The target was Stress-induced protein: MVGEQLETMDELLKLQAHLEKYQQIEMNEKDTCDKKELHFIRQEIYRTEVALKMLHEKFEEQTNSVIQSFATEKMISNLG

The starting nanobody, numbered sequentially along its chain: QVQLQESGGGLVQPGGSLRLSCAASGFRILLRIVGWFRQAPGKEREFVAASNVADDLTNYADSVKGRFTISTDNAKNTVYLQMNSLNSGDTAVYYCAAKGASYGVTLRESDVAYWGQGTQVTVSS

The two are predicted to dock like this:
């Protein structure tokens, strides 16, 4: 569970870097690249934003599972 | 119109080196996963190397790791494959390949959107 949370966090950081790279490309090239290339850039930005939202929700679920396991572990030790 | 044009193939002795080039037109390599496949006579085309240019990620087939290096020159819109320590198992037609932008560096043959015409590499004793 904690290991899965750390892997998800690492993936979040990599996807965020990917998004920022494409946003920078769009900003620098929107007036100079052709419309088909600009469309590809904008589609990738959108797809990455969707993936980040989904991964953030997964991270929240994993965080809640870690919290729940600590609560369960404490409850079990108290049943003695 | 999209084109990939390979060059730099040829005849080389075992242990020698070659650098392949793939000039792209009609799209920006910065916005793609690009790479190389090869096909020896009588064999299926196999993956060699890939680069996700924007994210600076690379991946290599196990048979070429440590010997081959993929690189790019975004100003020239060109992909390179530096091949060192060549042996007879490297004899093949080498194809430049590209697919659309995505996160990661996986380049499967079924996902390739654009192929070059191929360049022959022959390693002879």
């Amino acid at each position: 569970m904690v290991g899965e949370q750390l892997e998800t966090m690492d993936e979040l950081l990599k996807l965020q870097a990917h998004l920022e790279k494409y946003q920078q490309i769009e900003m620098n090239e929107k007036d100079t690249c052709d419309k088909k290339e600009l469309h590809f850039i904008r589609q990738e930005i959108y797809r990455t934003e969707v993936a980040l939202k989904m991964l953030h929700e997964k991270f929240e679920e994993q965080t809640n599972s870690v919290i729940q396991s600590f609560a369960t572990e404490k409850m079990i030790s108290n049943l003695g | 119109q999209v084109q990939l044009q390979e060059s730099g193939g040829g005849l080389v002795q075992p242990g020698g080196s070659l650098r392949l080039s793939c000039a792209a037109s009609g799209f920006r390599i910065l916005l793609r996963i690009v790479g190389w496949f090869r096909q020896a006579p009588g064999k299926e085309r196999e993956f060699v190397a890939a680069s996700n240019v924007a994210d600076d990620l690379t991946n290599y087939a196990d048979s070429v790791k440590g010997r081959f290096t993929i690189s790019t020159d975004n100003a020239k819109n060109t992909v390179y494959l530096q091949m060192n320590s060549l042996n007879s198992g490297d004899t093949a037609v080498y194809y430049c390949a590209a697919k659309g932008a995505s996160y990661g560096v996986t380049l499967r043959e079924s996902d390739v959107a654009y192929w070059g015409q191929g360049t022959q590499v022959t390693v002879s004793s």

Every structure and every effect on binding described here was computed, and none was measured.

## Mutant 1: Gly100Arg and Ala101Gly

Gly100Arg and Ala101Gly, both in the binder's CDR3, together scored above the starting design. Ala101 had rested against the target's Tyr22 and Glu44, contacts that glycine gave up, while the new Arg100 only grazed target Phe40. Binder Ser102 gained a hydrogen bond to Glu44, although binder Arg32 lost its salt bridge to Glu37. Neither mutation could be credited alone, and both were carried forward as the current lead.

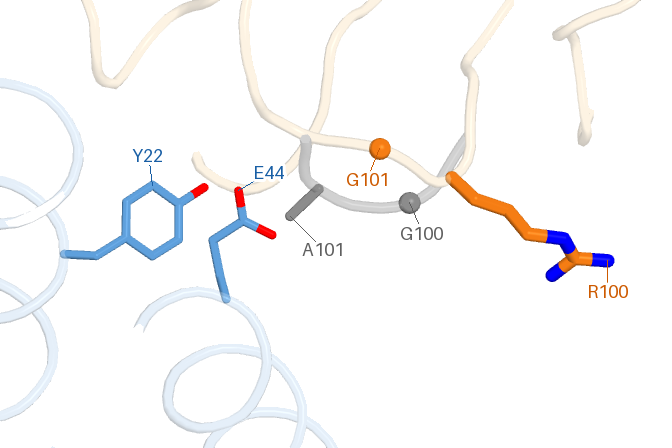
Ala101Gly and Gly100Arg near target Tyr22 and Glu44, with old side chains in gray, new ones in orange and target residues in blue. Dashes in these pictures mark polar contacts in a single prediction; a bond that most other predictions lack is treated as absent in the text.

## Mutant 2: Arg28Leu and Tyr103Phe

Arg28Leu in CDR1 with Tyr103Phe in CDR3 scored far below the current lead, and no reliable complex was modelled. Arg28 had formed a salt bridge with target Glu29, while Tyr103 had hydrogen-bonded to target Glu11 and lain against Leu15 and His18. The mutations removed the charge and the hydroxyl suited to those glutamates, and either loss may have mattered.

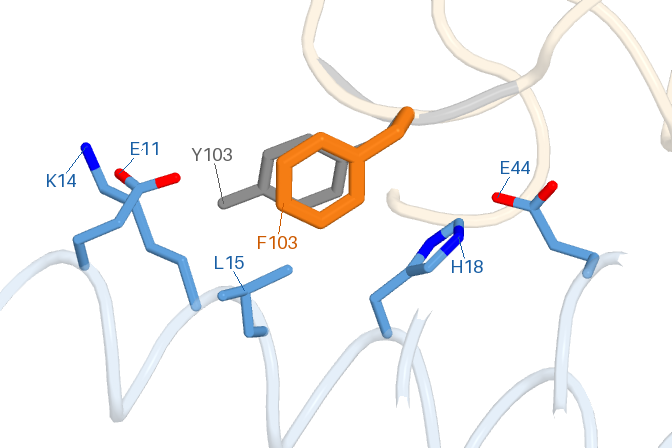
Tyr103Phe, overlaid on the earlier design's pose, with target Glu11, Leu15 and His18.

## Mutant 3: Leu30Gly and Ser102Thr

Combining Leu30Gly in CDR1 with Ser102Thr in CDR3 was predicted to weaken binding greatly, and the binder's placement became uncertain. Glycine removed the side chain that had touched target Ile25. Threonine kept a hydroxyl, which serine had used to bond to target Glu44, but added a methyl branch. The two effects could not be separated.

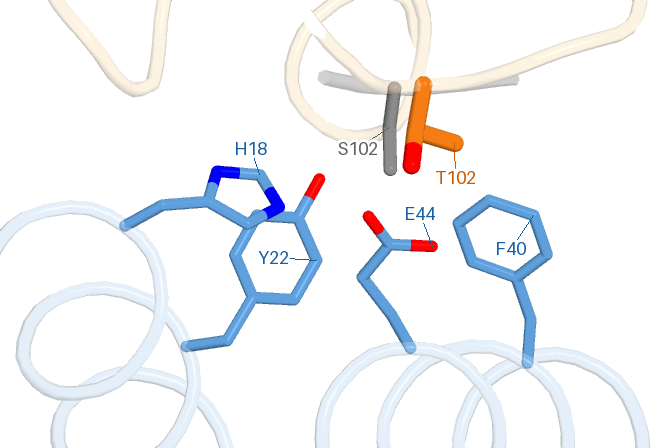
Ser102Thr, superimposed on the earlier design's pose, with target His18, Phe40 and Glu44.

## Mutant 4: Ala54Val

Ala54Val in CDR2 was superior by the score and became the current lead. Alanine had only brushed the target's Lys21, Tyr22 and Ile25. Valine settled against Lys21 and Tyr22 and added a backbone hydrogen bond to Lys21, so its extra nonpolar bulk probably filled available space. Binder Arg28 gained a backbone hydrogen bond to target Glu37, and Arg32 recovered its salt bridge there. In exchange, binder Leu30 and Ser102 lost their hold on Ile25 and Glu44, and binder Arg100 approached the like-charged target Arg47.

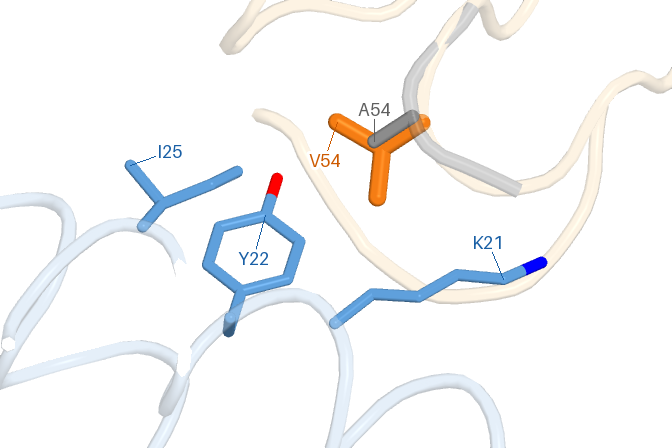
Ala54Val beside target Lys21, Tyr22 and Ile25.

## Mutant 5: Leu31Thr

With Leu31Thr in CDR1, the design scored far below the current lead and had no dependable pose. Leucine had nestled among the target's Tyr22, Ile25, Glu37 and Ile41. The shorter, more polar threonine was probably a poor match for this largely hydrophobic patch.

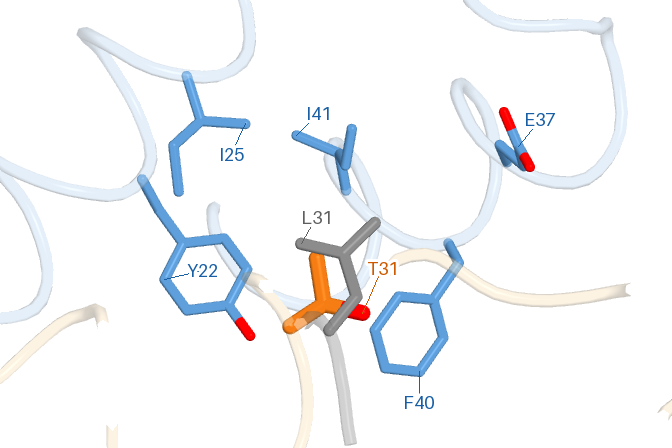
Leu31Thr with target Tyr22, Ile25, Glu37 and Ile41.

## Mutant 6: Ser102Asp

Ser102Asp was predicted to weaken binding. Like serine, aspartate made only glancing contact with target His18 and Glu44, so the contacts did not explain the decline. A larger, negative side chain may have sat poorly beside the glutamate.

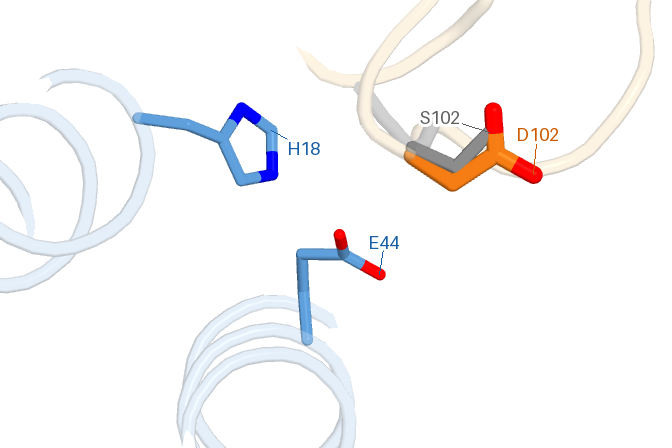
Ser102Asp near target His18 and Glu44.

## Mutant 7: Leu31Arg and Ser102Gly

The pair Leu31Arg and Ser102Gly was inferior by the score. Arg31 lay against the target's Ile25, Phe40 and Ile41, made a backbone hydrogen bond to Tyr22, and formed salt bridges with Glu29 and Glu37. Gly102 bonded to target Glu44 through its backbone. However, binder Arg28 lost its own bridge to Glu29, so the new arginine may partly have replaced an existing interaction. Added polar contacts did not ensure a better prediction.

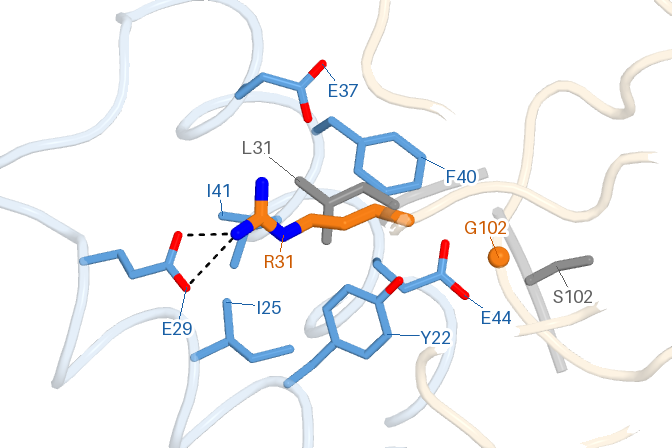
Leu31Arg and Ser102Gly with target Tyr22, Ile25, Glu29, Glu37 and Glu44.

## Mutant 8: Leu31Ala

Leu31Ala scored far below the current lead. Alanine made a backbone hydrogen bond to target Tyr22, but of leucine's packing partners it kept only Ile41. Binder Val54 also lost its contacts with target Lys21. Together with the threonine and arginine mutants, this suggested that the site needed a long side chain, preferably a nonpolar one.

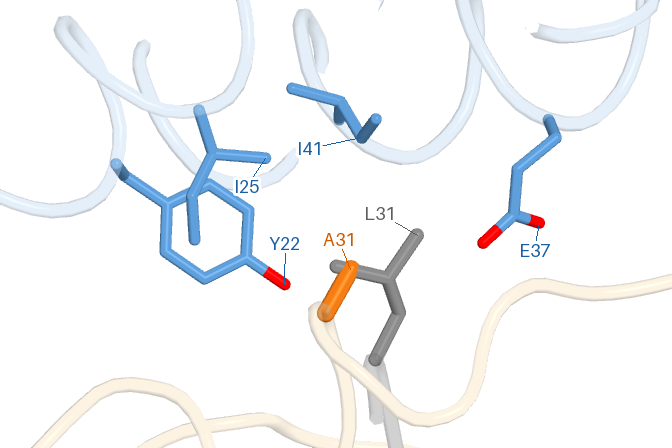
Leu31Ala among target Tyr22, Ile25, Glu37 and Ile41.

## Mutant 9: Ser102Arg

A large predicted weakening of binding followed Ser102Arg. Serine had sat lightly by target His18 and Glu44, whereas the arginine mutant could not be placed with confidence. Although arginine could in principle pair with the glutamate, its size may have outweighed that attraction.

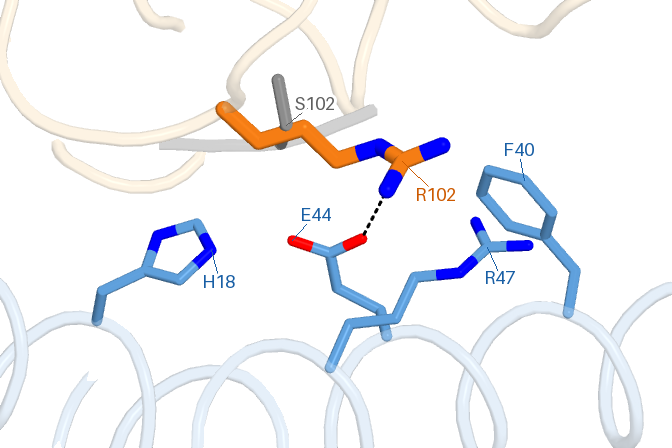
Ser102Arg with target His18, Phe40, Glu44 and Arg47.

## Mutant 10: Asp55Tyr

Asp55Tyr in CDR2 was far inferior by the score and yielded no trustworthy pose. Aspartate had both pressed against target His18 and hydrogen-bonded to it. A bulky, neutral ring probably could not reproduce that short-range polar contact.

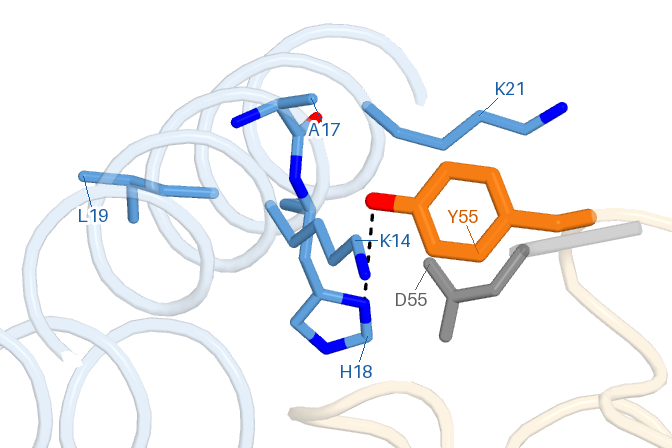
Asp55Tyr near target Lys14, His18 and Lys21.

## Mutant 11: Ser102His

The Ser102His mutant scored far below the current lead. Histidine formed a hydrogen bond to target Glu44, which serine lacked in that lead, but binder Arg28 lost its backbone bond to target Glu37 and Arg100 moved off target Arg47. Acidic, basic and aromatic replacements had all scored below serine, suggesting that the position tolerated little added bulk.

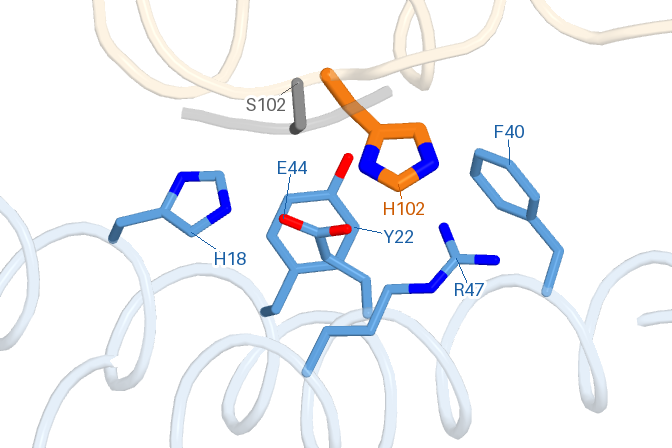
Ser102His with target His18, Glu44 and Arg47.

## Mutant 12: Asp55Glu

Asp55Glu was predicted to weaken binding sharply, and the modelled complex was unreliable. Glutamate kept the charge but was one methylene longer. As with tyrosine, the likely explanation was that the contact with target His18 depended on aspartate's short reach.

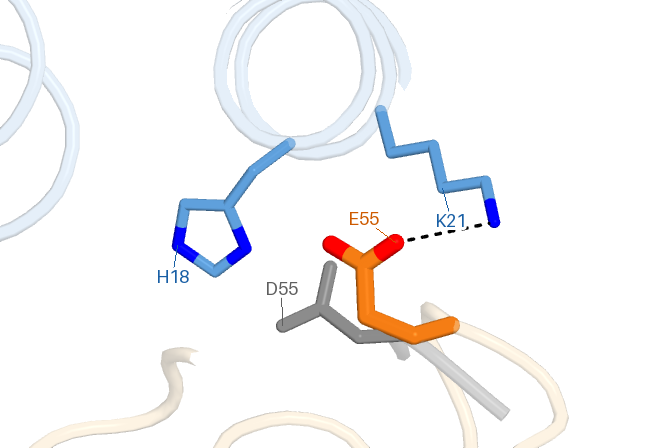
Asp55Glu beside target His18 and Lys21.

## Mutant 13: Tyr103Leu

By the score, Tyr103Leu was inferior to the current lead. Tyrosine had spanned the target's Lys14, Leu15 and His18, while leucine reached only Leu15 and His18. Binder Ser102 regained its hydrogen bond to target Glu44, but that apparently did not make up for the smaller covered surface.

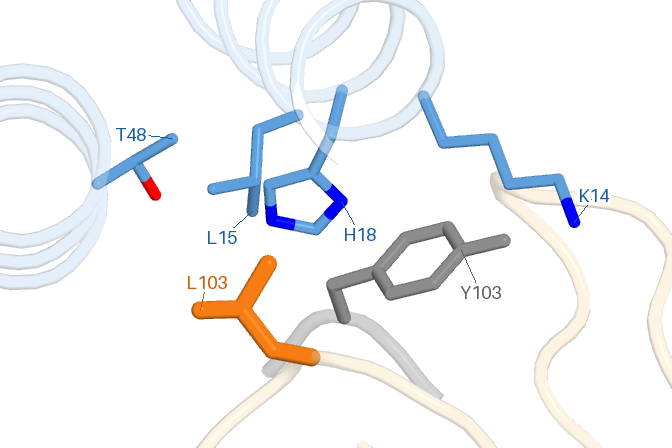
Tyr103Leu against target Lys14, Leu15 and His18.

## Mutant 14: Arg32Leu

Arg32Leu in CDR1 was predicted to strengthen binding, and it was carried forward into the current lead. Arginine had formed a salt bridge with target Glu37 and leaned on Phe40, whereas leucine made no lasting target contact. Instead, binder Phe27 now lay against Glu37 and Phe40, and binder Arg28 took up a salt bridge with Glu37. Arg100 also left the like-charged target Arg47, though that had happened in lower-scoring mutants too. The benefit therefore seemed indirect, with neighbouring residues taking over the arginine's partners.

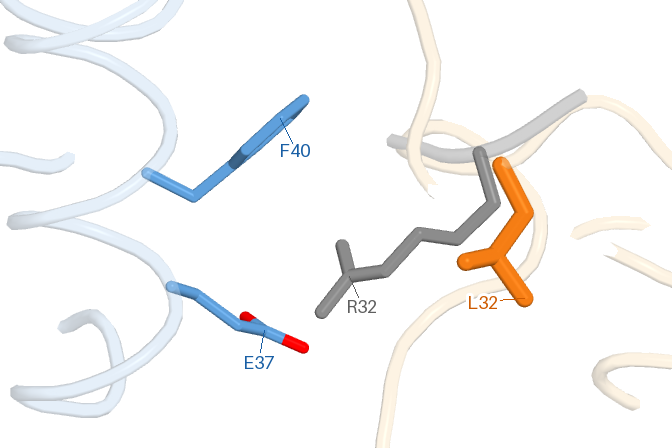
Arg32Leu near target Glu37 and Phe40.

## Mutant 15: Phe27Tyr

Phe27Tyr in CDR1 scored below the current lead. The ring stayed on target Glu37 but exchanged Phe40 for Lys36. The added hydroxyl may have shifted it away from a favorable contact between aromatic rings.

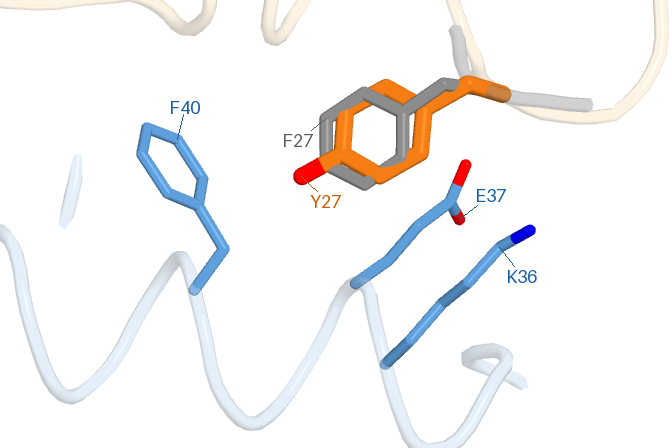
Phe27Tyr with target Lys36, Glu37 and Phe40.

## Mutant 16: Arg108Asp

Arg108Asp in CDR3 scored about level with the current lead and was not kept. Neither side chain made a persistent contact with the target, which probably explained why reversing the charge mattered so little.

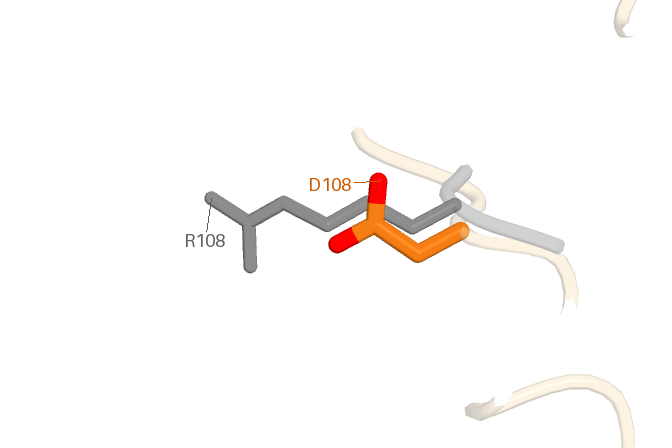
Arg108Asp, with no target residue close enough to be drawn.

## Mutant 17: Tyr103Thr

Tyr103Thr was predicted to weaken binding. Threonine kept contact with target His18 but lost Lys14 and Leu15. Like leucine, it appeared too small to cover this stretch of helix, and retaining a hydroxyl did not compensate.

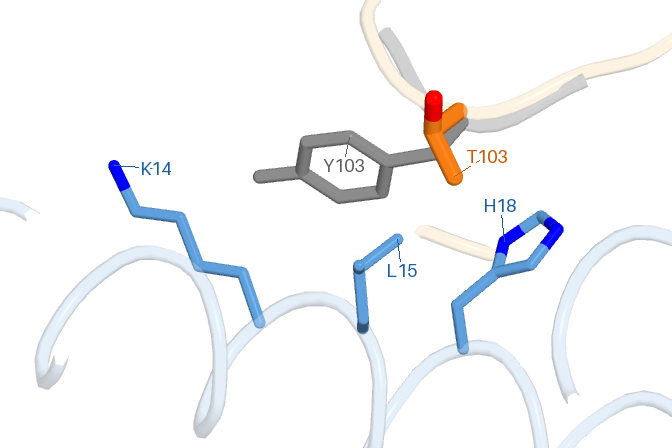
Tyr103Thr beside target Lys14, Leu15 and His18.

## The design and its target

The best design was mutant 14, carrying Arg32Leu, Ala54Val, Gly100Arg and Ala101Gly. It scored far above the starting nanobody, and its interface was predicted with confidence.

Its sequence was: QVQLQESGGGLVQPGGSLRLSCAASGFRILLLIVGWFRQAPGKEREFVAASNVVDDLTNYADSVKGRFTISTDNAKNTVYLQMNSLNSGDTAVYYCAAKRGSYGVTLRESDVAYWGQGTQVTVSS

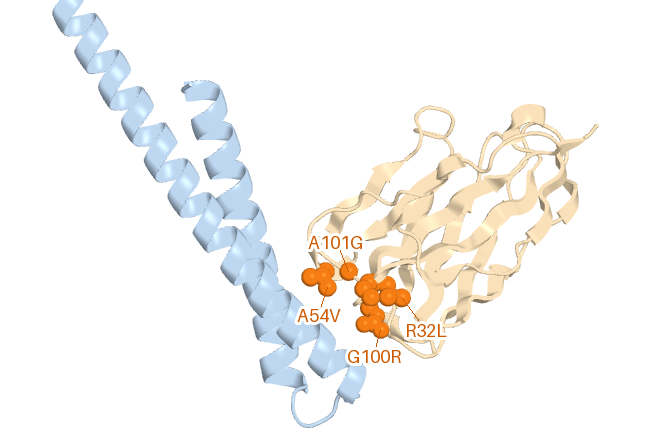
The whole final complex, with the target in pale blue, the binder in pale orange and side chains that differ from the start as orange spheres.

The predictions favored nonpolar packing on the target's helices, supported by closely fitted polar contacts. In CDR1, they favored leucine at binder position 31, against target Glu37, Phe40 and Ile41, and phenylalanine at 27, against Glu37 and Phe40. Binder Arg28 supplied positive charge for target Glu29 and Glu37, though it was never mutated alone. Leucine was preferred to arginine at binder position 32.

In CDR2, the predictions favored a compact hydrophobic valine at 54, against target Lys21 and Tyr22, and a short aspartate at 55 for target His18. In CDR3, they favored tyrosine's large ring at 103, across target Lys14, Leu15 and His18, and a small serine at 102. Binder Arg100 rested on target Phe40, but was introduced only together with Gly101.

The changes to avoid, by these predictions, were smaller side chains at binder positions 31 and 103, longer ones at 55, added bulk at 102 and a ring hydroxyl at 27.